User: Which surface of this bacterial TNase-like domain-containing protein does my nanobody cover?

Target: MARKETVKKIVDGDTIETSVRKRPIRIEGIDTPEKGKPGYSEAKQALGKLLKGEKVTVTPVATDQYGRTVAKVKLGNALVNNLMKKHQKK

Starting nanobody: QVQLVESGGGLVRPGGSLRLSCAASGSLSDIVLLGWYRQAPGKQRELVARIFSDGITDYADSVKGRFTISRDNAKNAVYLQMNSLKPEDTAVYYCNARDLSDDYENYWGQGTQVTVSS

Predicted complex (target, then binder):
Amino acid sequence: MARKETVKKIVDGDTIETSVRKRPIRIEGIDTPEKGKPGYSEAKQALGKLLKGEKVTVTPVATDQYGRTVAKVKLGNALVNNLMKKHQKK
Amino acid sequence: QVQLVESGGGLVRPGGSLRLSCAASGSLSDIVLLGWYRQAPGKQRELVARIFSDGITDYADSVKGRFTISRDNAKNAVYLQMNSLKPEDTAVYYCNARDLSDDYENYWGQGTQVTVSS
């Protein structure tokens, strides 16, 4: 049975912090605008509207060079990256 | 600017069925999920069922196998088929839409009463 984690903070449009981990989680399969680029605030706000305070399932797949856990993140049965498609970088 | 209007509630005996409908007036151009929540007197509002923009569904454990959520994109509508109703399903049922645009994050209907009693 997969453990659910409460989303505590939206770091940016593809990165969150949860109740269970000290390190941020980079959501696999999502690539949203960086800080200072067009669309950054909109992507961060959209992820916040989707996840803040919600319980998510986190399945780690890697650790990146900055020490972030790269993970598949689900809201219920849905993959978060699929729900964020309209906010990807172009 | 979106209004959600629920219908289909009522009084039904245990074991009966109801179908709730929720119609949206206005644009739902960036709706990531549509769903149903319920609230019984003295309790917190709880998720019953939701359907995401990619067609994935979630159900509360208490309703799995008895309730089915569906949507009709042409009509901007979401439905909840409720079968094998129990007195514990008695609540006000609220339609919910979650929009990722900048204007609003959640839209709620006014609610429809479902009462299951012998």
């Amino acid at each position: 049975m997969a453990r659910k984690e409460t989303v505590k903070k939206i770091v940016d449009g593809d990165t969150i912090e949860t109740s269970v981990r000290k390190r941020p989680i980079r959501i696999e399969g999502i690539d949203t605008p960086e800080k200072g680029k067009p669309g950054y605030s909109e992507a961060k706000q959209a992820l916040g509207k989707l996840l803040k305070g919600e319980k998510v399932t986190v399945t780690p797949v890697a650790t990146d060079q900055y020490g972030r856990t790269v993970a598949k993140v689900k809201l219920g049965n849905a993959l978060v990256n699929n729900l964020m498609k309209k906010h990807q970088k172009k | 600017q979106v209004q959600l209007v629920e219908s289909g509630g009522g009084l039904v005996r245990p074991g009966g069925s109801l179908r709730l409908s929720c119609a949206a007036s206005g644009s739902l151009s960036d709706i990531v999920l549509l769903g149903w929540y319920r609230q019984a007197p003295g309790k917190q509002r709880e998720l019953v069922a939701r359907i995401f923009s990619d067609g994935i569904t979630d159900y509360a454990d208490s309703v799995k196998g008895r309730f089915t959520i569906s949507r009709d994109n042409a009509k901007n509508a979401v439905y909840l088929q409720m079968n094998s109703l129990k007195p514990e399903d008695t609540a006000v049922y609220y339609c919910n839409a979650r929009d990722l645009s900048d204007d609003y994050e959640n839209y709620w209907g006014q609610g429809t009463q479902v009462t299951v009693s012998s």

Expert: It covers a helical stretch bearing the target's Ala46, Lys49 and Leu50, a loop from Leu75 to Ala78, and a helix and loop running from Asn82 to His87. Numbering is sequential along each chain, with no antibody scheme. None of these binders has been made or assayed; the structures and binding effects are all predictions.

User: My first candidate is p.Ile56Thr + p.Arg98Lys. In CDR2, Ile56 rests against the target's Asn77 and Ala78. In CDR3, Arg98 hydrogen-bonds to the target's Leu50 backbone and forms a salt bridge with its Glu54. Is the pair likely to harm binding?

Expert: No, it is likely beneficial, and becomes the incumbent, the design to build on and beat. Thr56 keeps the same partners, while Lys98 bonds to the target's Lys49 backbone instead. The binder's Asp102 gains a backbone hydrogen bond to that lysine and escapes the like charge of target Glu42. CDR3 may sit more comfortably, but neither swap can be credited alone.

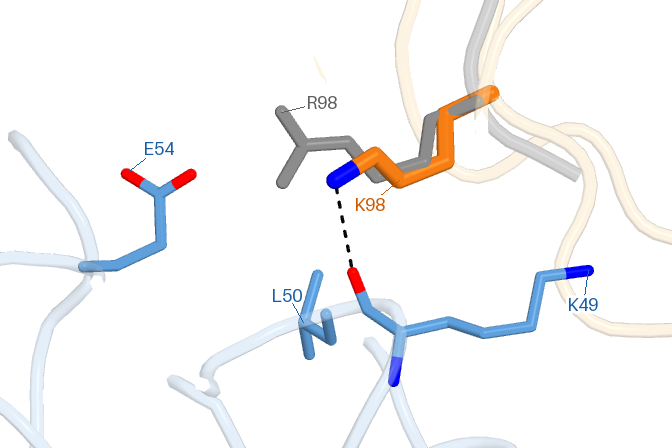
The p.Arg98Lys swap, with the old side chain gray, the new one orange, and target Lys49, Leu50 and Glu54 blue. The close-ups each come from a single predicted structure, whose polar contacts are dashed; a bond that most other predictions lack is treated as absent in the text.

User: Tyr104 in CDR3 only grazes target Lys49. Is p.Tyr104Val an upgrade or a downgrade?

Expert: A predicted upgrade, and it carries forward. The Val104 backbone hydrogen-bonds to target Lys49, so the compact, beta-branched side chain probably helps indirectly, by shaping the loop.

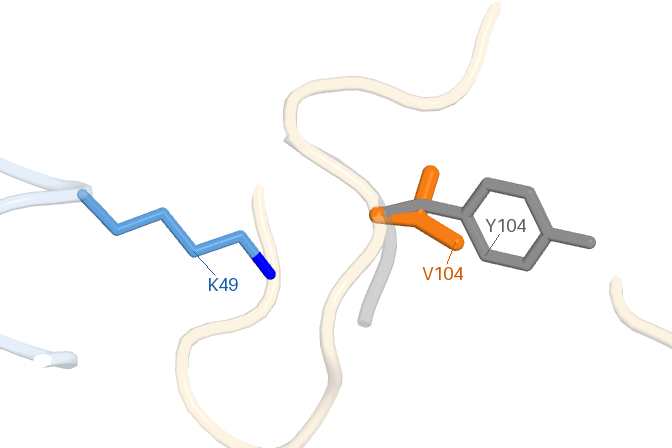
The p.Tyr104Val swap beside target Lys49.

User: Asp54 in CDR2 lies against target Asn82. Tell me whether p.Asp54Pro binds better or worse than the incumbent.

Expert: Far worse, by prediction. Pro54 meets target Leu83 instead, while the binder's Asp58 loses target Gly76 and the Asn77 backbone, and its Val32 loses target Leu50. Proline's rigid ring may distort CDR2.

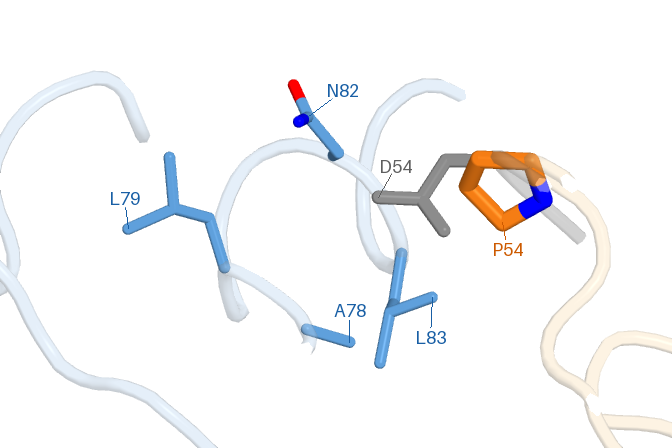
The p.Asp54Pro swap with target Ala78, Leu79, Asn82 and Leu83.

User: Asp30 in CDR1 leans on target Lys86 and hydrogen-bonds to target His87. Would p.Asp30Asn make a stronger or weaker binder?

Expert: Neither; computed binding is comparable, so the incumbent stays. Asn30 hydrogen-bonds to target Lys86, suggesting that a neutral polar group can stand in for the charge.

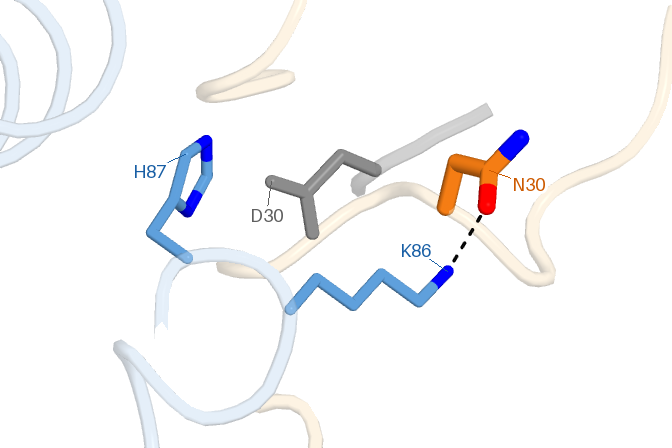
The p.Asp30Asn swap near target Lys86 and His87.

User: Val104 holds target Lys49 through a backbone hydrogen bond. Would you keep p.Val104Leu or drop it?

Expert: Drop it; predicted binding suffers badly. Leu104 finds no lasting contact, and CDR1 loses contacts with target Lys86 and Leu50. Leucine is longer and branches farther from the backbone, which may unsettle the loop.

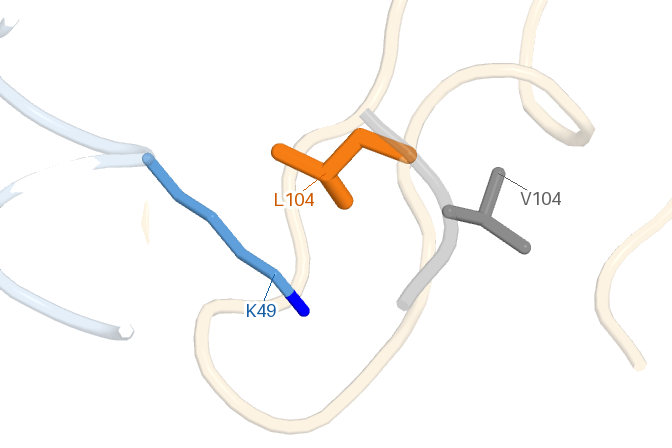
The p.Val104Leu swap with target Lys49.

User: Is p.Asp30Asn + p.Ser101Asp likely to be harmful? Asp30 touches target Lys86 and His87, while Ser101 in CDR3 has no regular partner.

Expert: No, likely neutral, and it is not adopted. Asp101 forms a salt bridge with target Lys86 and a hydrogen bond with target His87. However, Asn30 only brushes that lysine and the binder's Ser29 loses its bond to it, so gains and losses may cancel.

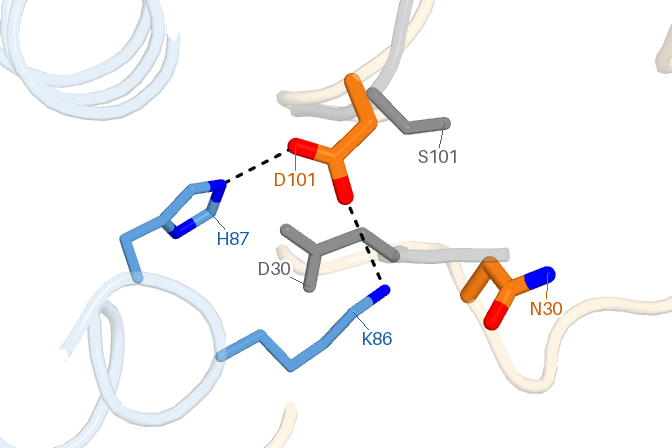
The p.Asp30Asn + p.Ser101Asp swaps with target Lys86 and His87.

User: Is p.Ser101Asp alone, replacing that unengaged serine, an upgrade or a downgrade?

Expert: Neither; it is modelled as a sideways move, and the incumbent stands. Asp101 hydrogen-bonds to target His87, which the binder's Leu100 now also touches. The added contacts bring no evident benefit.

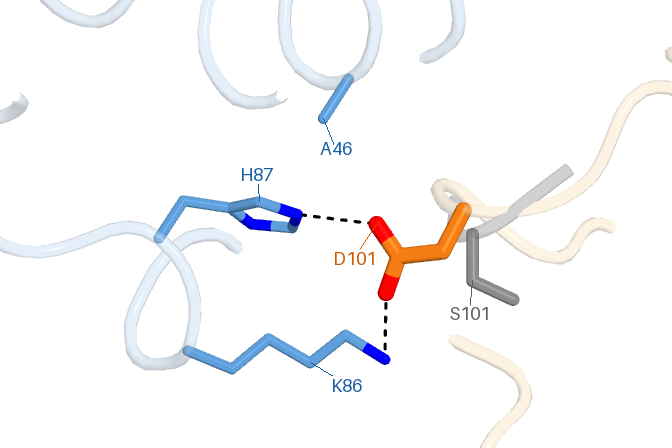
The p.Ser101Asp swap with target Ala46, Lys86 and His87.

User: In CDR3, Leu100 sits against target Ala46 and Lys49, and Asp102 holds that lysine by a backbone hydrogen bond and a salt bridge. Does p.Leu100Met + p.Asp102Trp leave binding better or worse?

Expert: Much worse, in the predictions. Met100 retains only target Ala46, and Trp102 only the backbone bond. The binder's Asp99 and Val104 also release target Lys49. A looser grip on this lysine is a plausible cause, though the swaps cannot be separated.

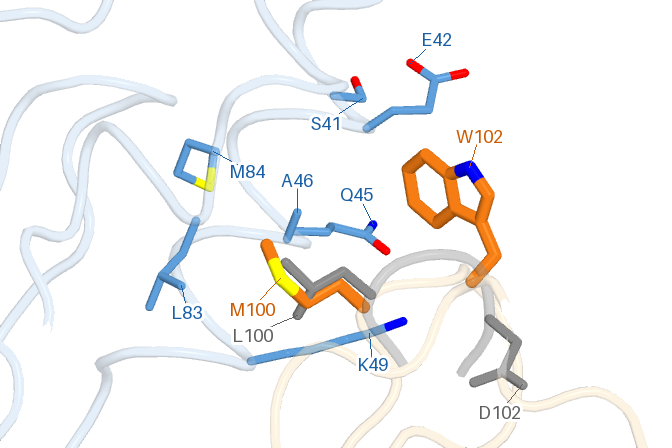
The p.Leu100Met + p.Asp102Trp swaps amid target residues including Glu42, Ala46, Lys49 and Leu83.

User: Asp58 in CDR2 touches target Gly76 and hydrogen-bonds to both backbone and side chain of target Asn77; Val104 bonds to target Lys49. Would you call p.Asp58Lys + p.Val104Ala stronger or weaker?

Expert: Far weaker is the expectation. This candidate cannot be placed reliably on the target, so there are no new contacts to read. Lysine cannot accept hydrogen bonds as aspartate does, and alanine may support CDR3 poorly; either could matter.

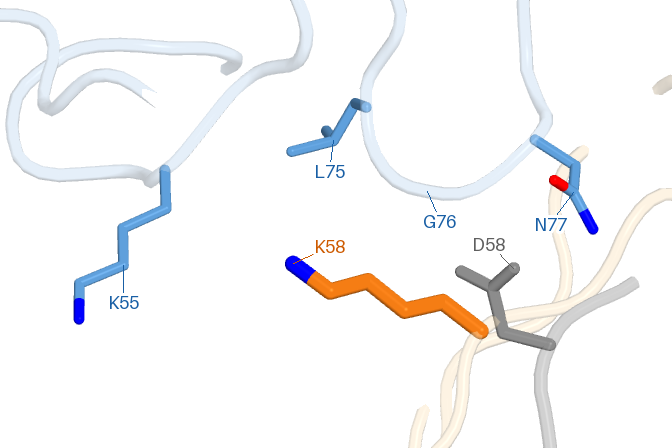
The p.Asp58Lys swap with target Lys55, Leu75, Gly76 and Asn77.

User: Would you keep or drop p.Asp54Glu + p.Val104Phe? The old residues meet target Asn82 and Lys49, respectively.

Expert: Drop it; computed binding falls sharply. Glu54 merely skims the target, Phe104 touches target Lys49 without the backbone bond, and the binder's Asp102 again nears the like-charged target Glu42. Either larger side chain may fit poorly.

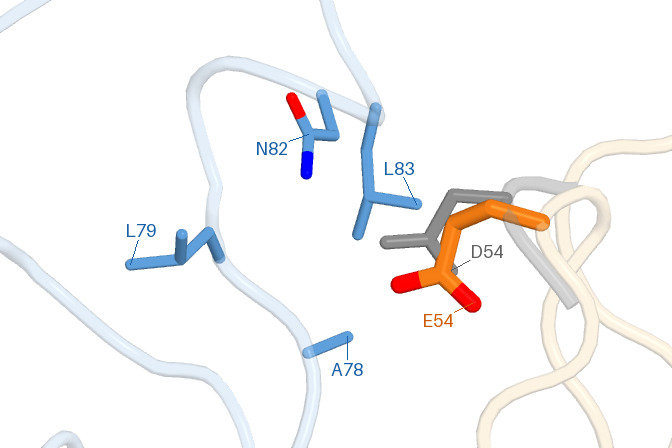
The p.Asp54Glu swap with target Ala78, Leu79, Asn82 and Leu83.

User: Take p.Asp54Gly + p.Asp102Lys, where Asp54 touches target Asn82 and Asp102 pairs with target Lys49. Is that likely to harm binding?

Expert: Yes, likely very harmful. Gly54 has no persistent contact, and Lys102 keeps the backbone bond but loses the salt bridge. Positive charge beside a lysine may be costly, as may glycine's flexibility.

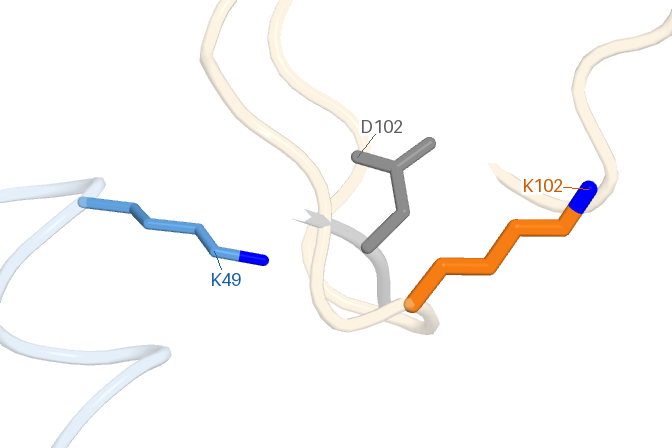
The p.Asp102Lys swap beside target Lys49.

User: Is p.Asp54Ser + p.Leu100Val an upgrade or a downgrade? Asp54 rests on target Asn82, and Leu100 on target Ala46 and Lys49.

Expert: A predicted downgrade. The nanobody docks differently, with Ser54 grazing target Asn77 and Val100 against target Leu83. The shorter side chains may fail to anchor the earlier orientation, though their separate effects are unknown.

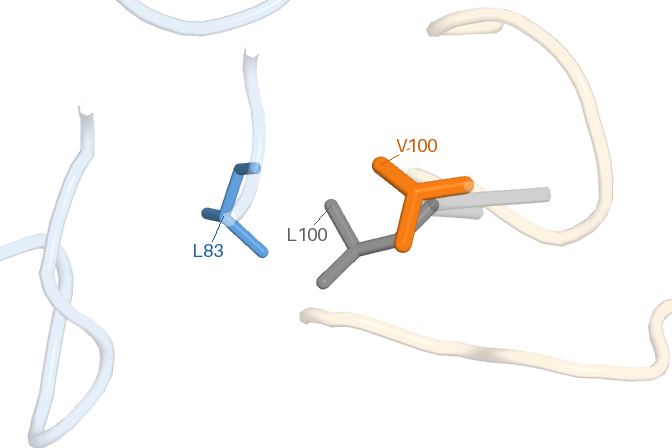
The p.Leu100Val swap with target Leu83, the old binder overlaid on the new pose.

User: Asp99 in CDR3 bonds through its backbone to target Lys49. Tell me whether p.Asp99Arg binds better or worse.

Expert: Neither; modelled binding looks about equal, so Asp99 stays. Arg99 makes the same bond, and the charge reversal is probably tolerated because the main chain does the work.

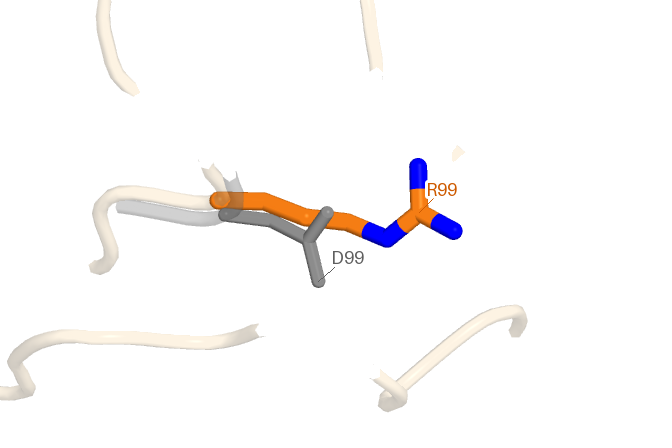
The p.Asp99Arg swap, with no target residue near enough to draw.

User: Val32 in CDR1 nestles against target Leu50 and Leu83, and the backbone of Thr57 in CDR2 bonds to target Asn77. Would p.Val32Ile + p.Thr57Asp be stronger or weaker?

Expert: Weaker, as computed. Ile32 keeps only target Leu83. Asp57 retains the backbone bond, but neighbouring Asp58 loses target Gly76 and its bond to the Asn77 side chain. Extra bulk at 32 or adjacent acids in CDR2 could be responsible.

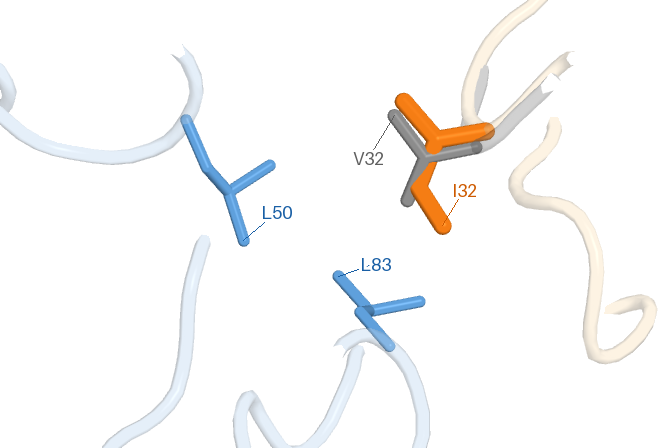
The p.Val32Ile swap with target Leu50 and Leu83.

User: The backbone of Ser29 in CDR1 bonds to target Lys86, and Leu100 contacts target Ala46 and Lys49. Keep p.Ser29Asp + p.Leu100Pro or drop it?

Expert: Drop it; expected binding suffers severely, and no trustworthy bound arrangement emerges. Proline may bend CDR3 out of shape, but a contribution from Asp29 cannot be excluded.

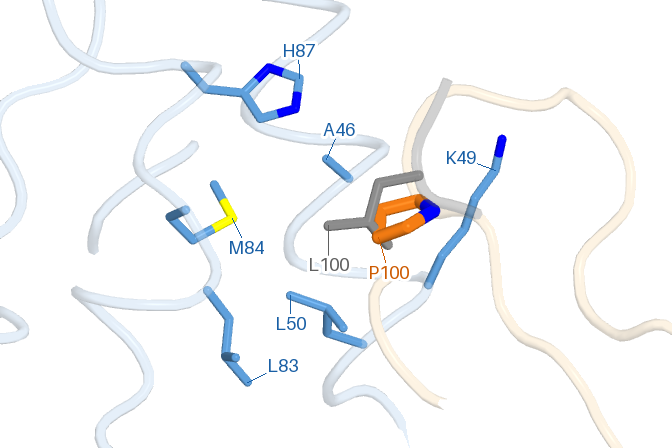
The p.Leu100Pro swap with target Ala46, Lys49, Leu50, Leu83, Met84 and His87.

User: Is p.Thr57Ile + p.Ser101Asp likely to be harmful? Thr57 has its backbone bond to target Asn77, and Ser101 has no stable contact.

Expert: No, likely beneficial, and this candidate becomes the incumbent. Ile57 keeps the bond, Asp101 hydrogen-bonds to target His87, and the binder's Leu100 gains target Leu50. Since p.Ser101Asp alone is neutral, Ile57 appears to matter, by itself or in combination. Its unchanged contact does not explain why.

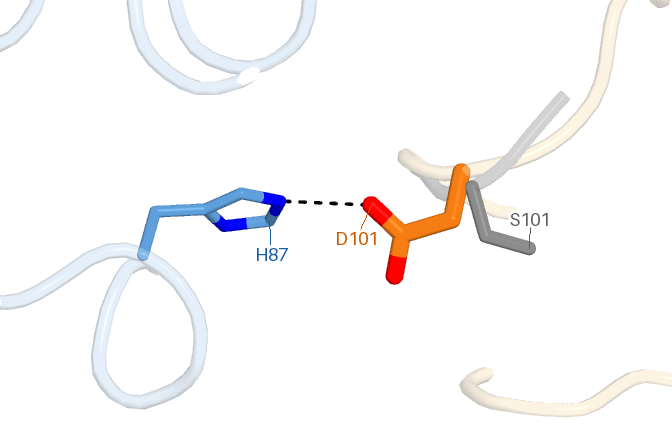
The p.Ser101Asp swap beside target His87.

User: Val32 touches target Leu50 and Leu83, and Val104 bonds to target Lys49. Is p.Val32Tyr + p.Val104Ser an upgrade or a downgrade?

Expert: A large predicted downgrade. Tyr32 leaves the leucines for target Lys86, Ser104 hardly reaches target Lys49, and the binder's Asp102 loses its salt bridge. Tyrosine may be too bulky, serine may leave CDR3 too loose, or both.

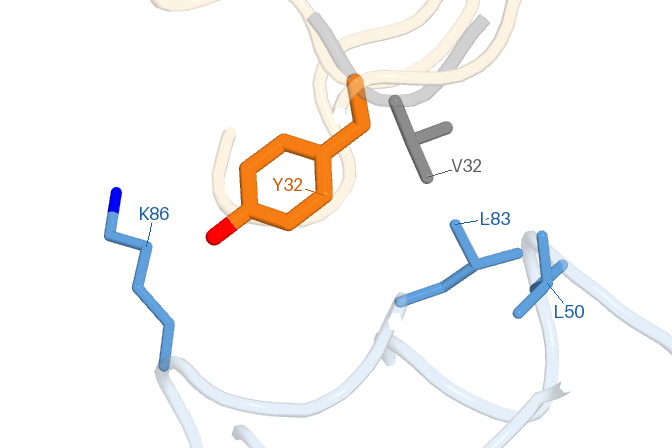
The p.Val32Tyr swap with target Leu50, Leu83 and Lys86.

User: Asp58 lies against target Gly76 and hydrogen-bonds to target Asn77. Does p.Asp58Ile leave binding better or worse than the incumbent's?

Expert: Far worse by prediction, with no dependable placement on the target. Isoleucine's side chain cannot hydrogen-bond, and as this swap comes alone, it points to Asp58 as an anchor.

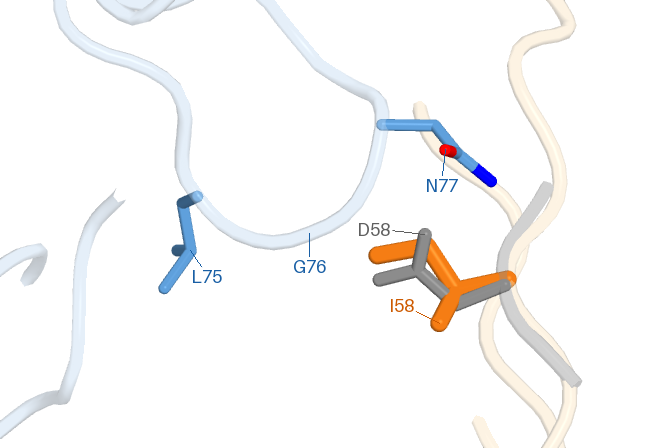
The p.Asp58Ile variant overlaid on the earlier design's pose, with target Leu75, Gly76 and Asn77.

User: Which design comes out best overall?

Expert: The incumbent, carrying p.Ile56Thr + p.Thr57Ile + p.Arg98Lys + p.Ser101Asp + p.Tyr104Val. It is predicted to bind far better than the starting nanobody, with a confidently modelled interface.

Final nanobody: QVQLVESGGGLVRPGGSLRLSCAASGSLSDIVLLGWYRQAPGKQRELVARIFSDGTIDYADSVKGRFTISRDNAKNAVYLQMNSLKPEDTAVYYCNAKDLDDDVENYWGQGTQVTVSS

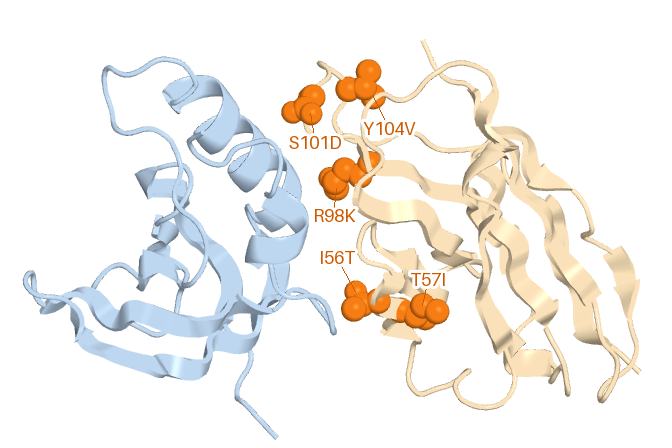
The whole final complex, with the target pale blue, the binder pale orange, and side chains that differ from the start as orange spheres.

User: So what does this target want from a binder?

Expert: The predictions favor a CDR3 that gathers around target Lys49. The binder's 99, 102 and 104 offer backbone hydrogen bonds, Lys98 reaches the lysine's backbone, and Asp102 pairs with its charge. Compact, beta-branched valine is preferred at 104 over leucine or tyrosine.

In CDR2, they favor aspartate at 58 for hydrogen bonding to target Asn77. Aspartate also looks best at 54, although only proline is tried there alone. Ile57 helps when accompanied by Asp101, which reaches target His87.

The favored hydrophobic contacts come from the binder's Val32 on target Leu50 and Leu83, and its Leu100 on target Ala46, Leu50 and His87. The binder's Phe52, never varied, covers target Leu75, Ala78 and Leu83.

There is room for asparagine at 30 and arginine at 99. The predictions argue against proline at 54 and against removing the acid at 58. More tentatively, because the evidence comes from paired swaps, they also discourage enlarging Val32, replacing Leu100 or giving up the negative charge at 102.